The target was the glyoxalase/fosfomycin resistance/dioxygenase domain-containing protein from Treponema socranskii.

Target sequence: MVFDHVCLQVSDILWCIQLFSDVFGMKISKHSGDLSHPSQVWLDAVLQLNEVKNATDNGTGIFGHLACCVPDTDAIIKKLYAYGGKSLPQGINWVQLPNGIILEILQQE

Starting minibinder: DEDEDEDEDDADADMLGDSPAGKAFRAMLKKMTLQEQILFLIMLIQALENSSEPNSPRTKRIIRRARRLLRRVQRRAAAQ

Every structure here, and every gain, loss or lack of change in binding, was computed rather than measured.

The first variant carried Q46S in the binder's helix 3, where Gln46 lay against target Phe3 and hydrogen-bonded to its backbone. With Q46S applied, predicted binding was about the same, and the starting design remained the baseline. Serine, probably too short to reach, lost the hydrogen bond and only grazed Phe3, while binder Leu16 lost contact with target Phe24. Neither loss appeared costly.

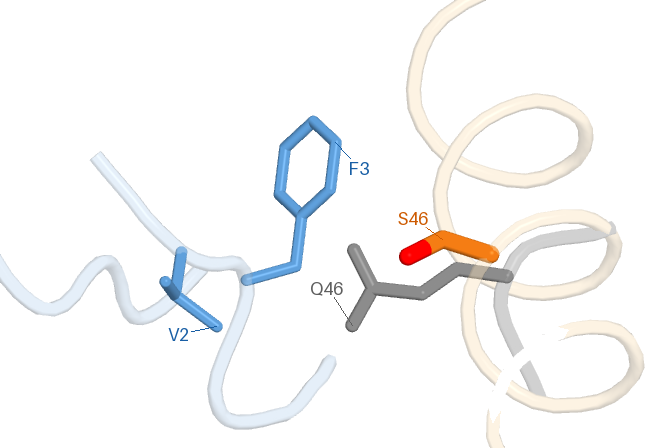
Q46S beside target Val2 and Phe3, with the old side chain in gray, the new one in orange and target residues in blue. Each close-up shows one of several predicted models, with close polar atoms joined by dashes; the description keeps to bonds found in a majority of the models.

A21R replaced a helix 2 alanine that only brushed target Leu19, Asp22 and Val23. In this mutant, modelled binding was essentially preserved, and the baseline stood. Arg21 formed a salt bridge with target Asp22, and binder Met43 picked up target Leu47. The cost of desolvating the charges may have offset their attraction.

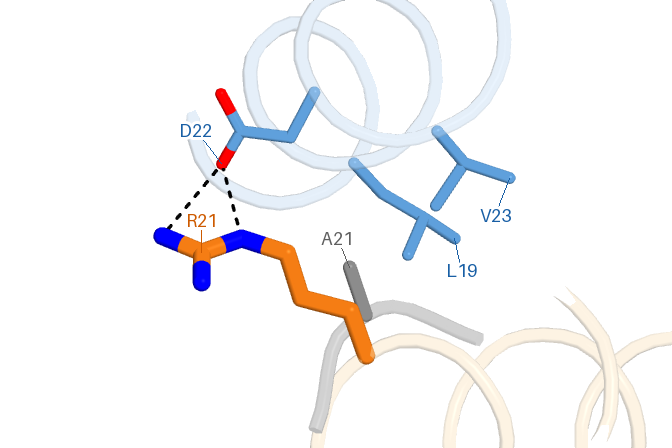
A21R with target Leu19, Asp22 and Val23.

L16F changed a binder loop leucine that rested on target Val23 and Phe24. The L16F variant was predicted to keep roughly the same affinity and was not adopted. Phe16 held on to Phe24 but gave up Val23, while binder Met28 gained target Trp15, apparently an even trade.

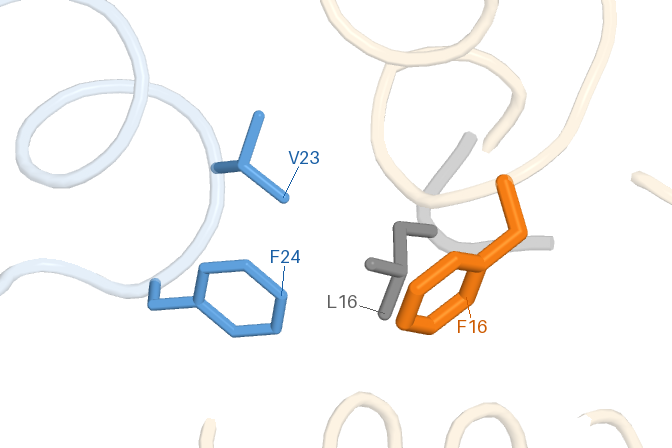
L16F with target Val23 and Phe24.

A21L returned to binder Ala21, on the fringe of target Leu19, Asp22 and Val23. The sequence containing A21L was predicted to bind far more loosely and was dropped. It had no reliable bound structure. Since arginine was tolerated, size alone was an unlikely cause; a branched, nonpolar group may have fitted badly beside Asp22.

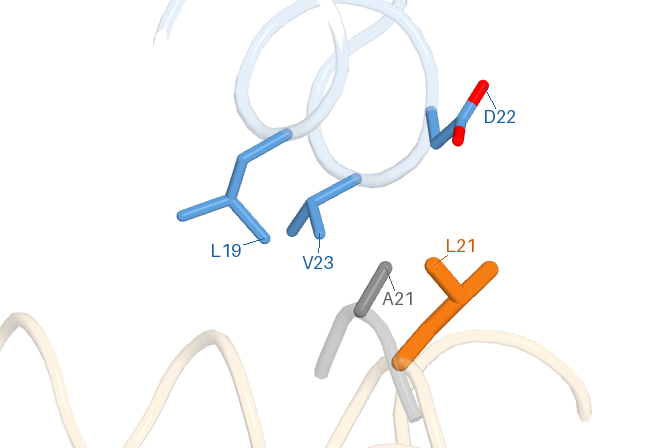
A21L with target Leu19, Asp22 and Val23.

M43I altered the helix 3 methionine that sat against target Phe3, Val6 and Val46. With M43I applied, computed binding was reduced, so methionine stayed. The binder's placement became uncertain. Isoleucine is shorter and branches next to the backbone, which may have kept it from filling this hydrophobic site.

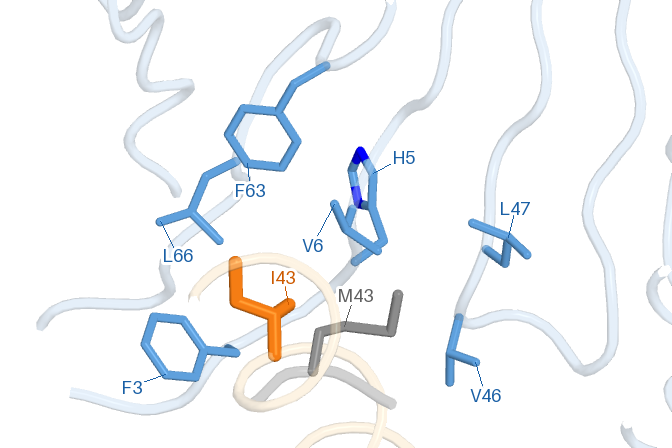
M43I among target Phe3, His5, Val6, Val46, Leu47, Phe63 and Leu66.

L44Y replaced the next binder residue, a leucine in contact with target Phe24. This mutant's predicted binding was greatly diminished, and it was set aside. No dependable complex emerged, but tyrosine's ring and hydroxyl were plausibly too bulky or too polar for the space beside Phe24.

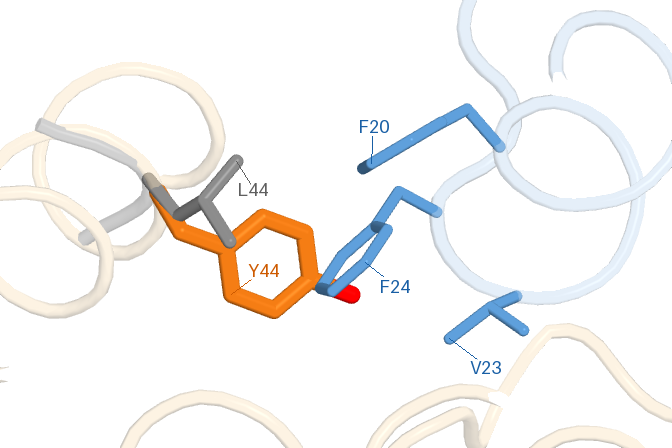
L44Y laid onto the baseline's pose, with target Phe20, Val23 and Phe24.

M43L put leucine where binder Met43 met target Phe3, Val6 and Val46. The M43L variant lost a great deal of predicted affinity and was discarded. Its contacts could not be assigned with confidence. Taken with isoleucine, it suggested that hydrophobicity was not enough here, and that reach and shape mattered.

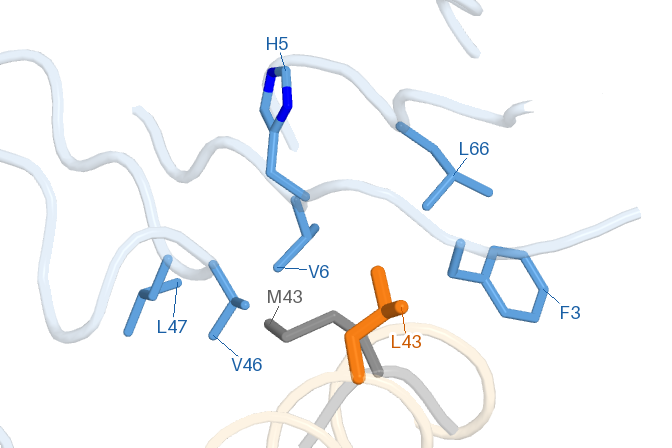
M43L among target Phe3, His5, Val6, Val46, Leu47 and Leu66.

A24V enlarged the helix 2 alanine that lay against target Trp15. The sequence containing A24V bound more loosely in the prediction, leaving the baseline unchanged. Its bound arrangement was doubtful. Valine may have crowded the tryptophan ring, or its lower helix propensity may have unsettled the binder.

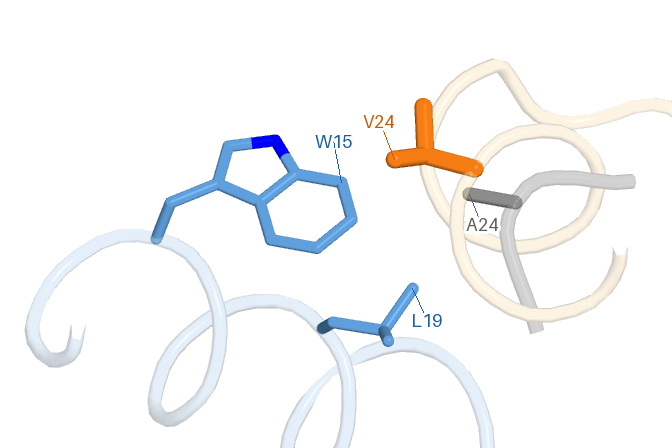
A24V with target Trp15 and Leu19.

L39Q changed a helix 3 leucine nestled against target Phe63, Leu66 and Ile101. With L39Q applied, expected binding was sharply reduced, and leucine was retained. The model settled on no trustworthy pose. An amide among these nonpolar side chains would probably have shed water without finding hydrogen-bond partners.

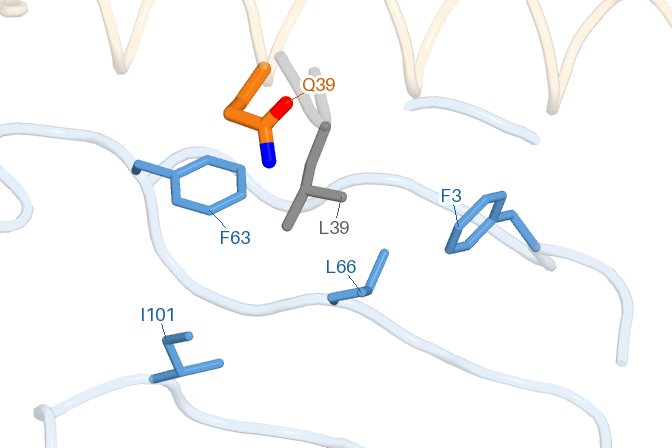
L39Q with target Phe3, Phe63, Leu66 and Ile101.

M32G removed the side chain of a binder loop methionine that touched target Ile62 and Phe63. Modelled binding fell steeply in this mutant, which was not kept. The complex was poorly defined. Glycine presumably gave up the hydrophobic contact and may also have loosened the link between the binder's helices 2 and 3.

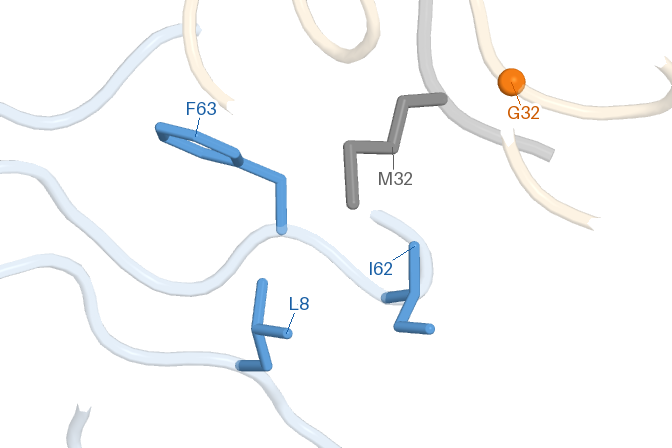
M32G laid onto the baseline's pose, with target Leu8, Ile62 and Phe63.

L39R revisited binder Leu39 and its patch of target Phe63, Leu66 and Ile101. The L39R variant was predicted to lose much of its affinity, so the baseline held. It could not be placed reliably. As with glutamine, the likely problem was a polar group, this time charged, on an oily surface.

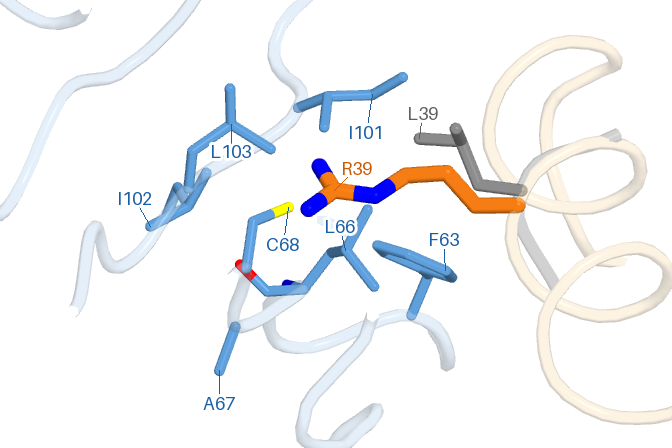
L39R laid onto the baseline's pose, with target residues including Phe63, Leu66 and Ile101.

K31Q replaced a helix 2 lysine that scarcely reached target Ile62. The sequence containing K31Q was predicted to bind more tightly and became the baseline. Gln31 now settled against Ile62, perhaps because a neutral side chain was easier than a charged one to hold at the edge of a hydrophobic patch.

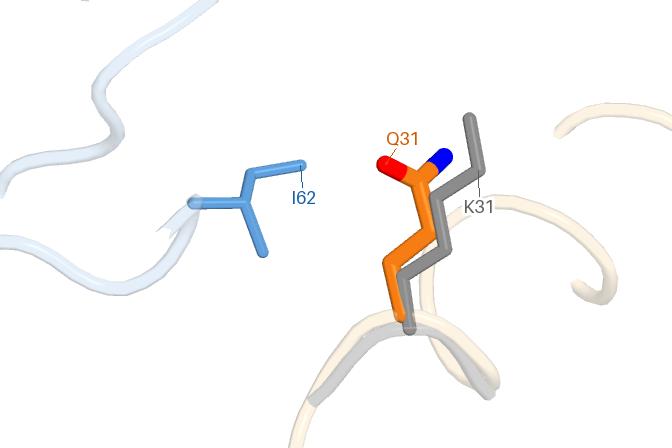
K31Q with target Ile62.

F25L, made on this new baseline, changed the helix 2 phenylalanine that met target Phe20 and Phe24. With F25L applied, computed binding was greatly reduced, and the replacement was rejected. There was no convincing structure to inspect, but leucine probably lacked the size and flat face needed in this aromatic cluster.

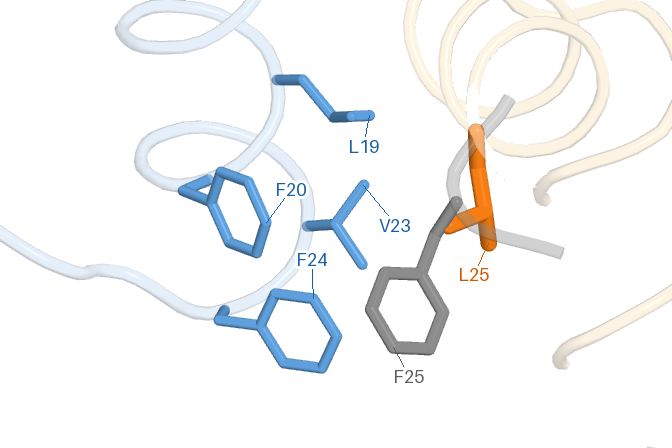
F25L with target Leu19, Phe20, Val23 and Phe24.

A47Q lengthened a helix 3 alanine that touched target Val46. The mutant showed diminished binding in the model, so alanine stayed. Gln47 still lay against Val46, and the contacts did not explain the decline.

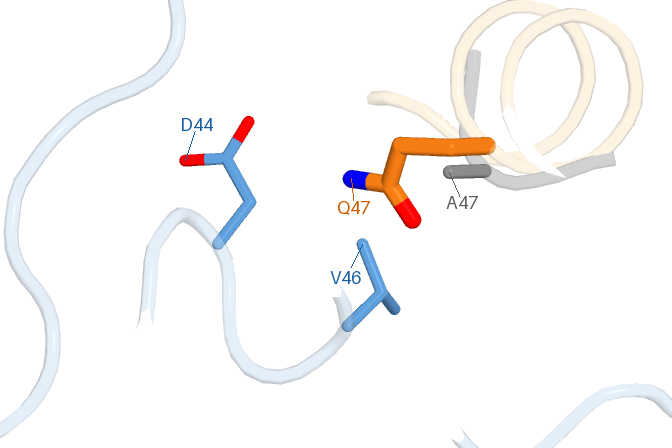
A47Q with target Asp44 and Val46.

M32Y put an aromatic ring where binder Met32 contacted target Ile62 and Phe63. The M32Y variant suffered a large loss of predicted affinity and went no further. Its position on the target was unresolved. With glycine also disfavored, the site seemed to need a flexible, nonpolar side chain of moderate size.

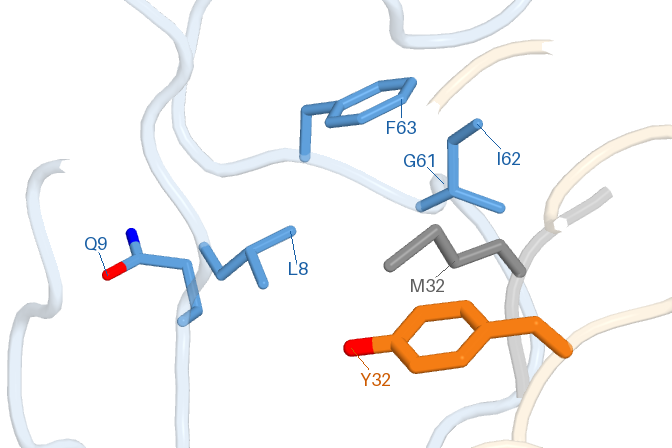
M32Y with target Leu8, Gln9, Gly61, Ile62 and Phe63.

M43F was another replacement of binder Met43, the partner of target Phe3, Val6 and Val46. The sequence containing M43F was computed to bind more tightly, making K31Q+M43F the baseline. Phe43 kept those partners and added target His5 and Leu47, although binder Ala47 lost contact with target Val46. The broad ring likely filled space that isoleucine and leucine could not reach.

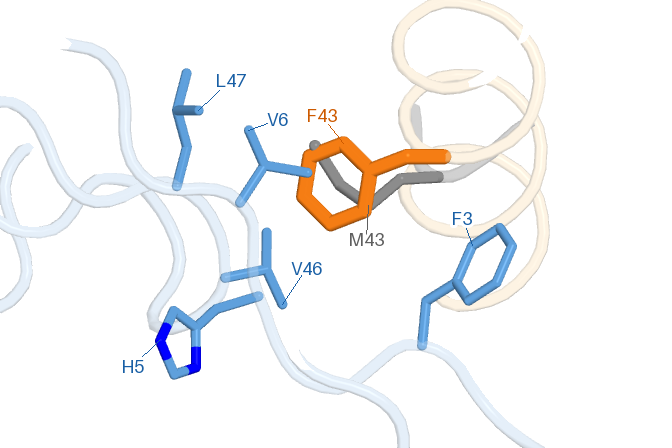
M43F among target Phe3, His5, Val6, Val46 and Leu47.

A13G changed a binder loop alanine that made no lasting contact with the target. With A13G applied, predicted binding was roughly maintained, and the baseline kept its alanine. Gly13 found no stable partner either, so the position probably mattered little to the interface.

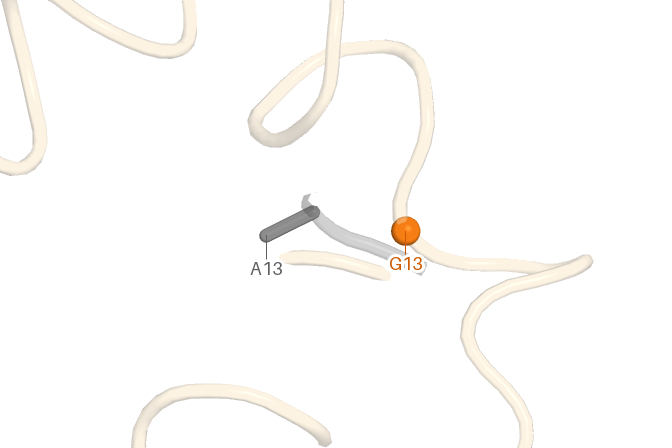
A13G with the earlier binder laid onto the new pose and no target residue near enough to draw.

A66L enlarged an alanine in the binder's helix 4 that had no consistent target contact. Predicted binding was enhanced in this mutant, and the replacement was carried forward. Binder Leu66 reached target Phe24, probably extending the hydrophobic cover that binder Phe25, Leu44 and Ile62 already gave that ring.

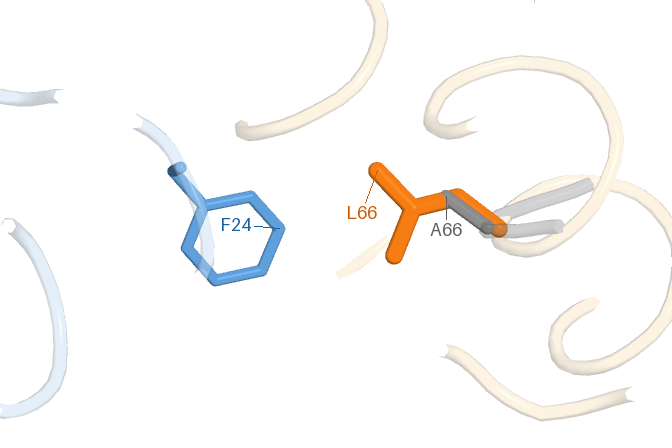
A66L with target Phe24.

The best design was K31Q+M43F+A66L, which had a confidently modelled interface and was predicted to bind far better than the starting minibinder.

Final sequence: DEDEDEDEDDADADMLGDSPAGKAFRAMLKQMTLQEQILFLIFLIQALENSSEPNSPRTKRIIRRLRRLLRRVQRRAAAQ

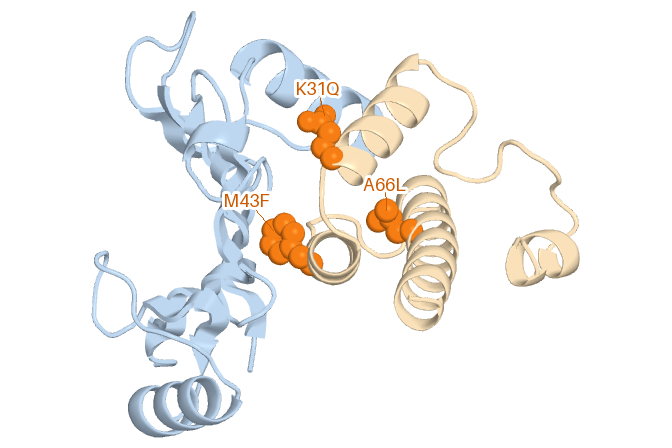
The whole final complex, with the target in pale blue, the binder in pale orange and the side chains of K31Q+M43F+A66L as orange spheres.

Overall, the predictions favored a closely fitted hydrophobic interface. On the binder's helix 3, they preferred an aromatic ring at position 43, against target Phe3, His5, Val6, Val46 and Leu47, and a nonpolar leucine at 39, against target Leu66 and Ile101. Around target Phe24 they favored binder Phe25, Leu44 and Leu66. Near target Ile62 they favored a flexible methionine at binder position 32 and neutral glutamine over lysine at 31. Binder Met28, Glu36, Phe40, Ile42 and Ile62 also lined the final interface, and binder Arg58 hydrogen-bonded to the backbone of target Asp22 and Val23, but none of these was varied.

In the binder, the predictions argued against polar or charged side chains at 39, branched aliphatics at 43, leucine at 21 or 25, tyrosine at 32 or 44, and glycine at 32. Alanine did better than valine at 24 and glutamine at 47. Adding a salt bridge at 21 or removing the hydrogen bond at 46 made little difference, whereas each predicted gain came with added packing against the target's nonpolar side chains.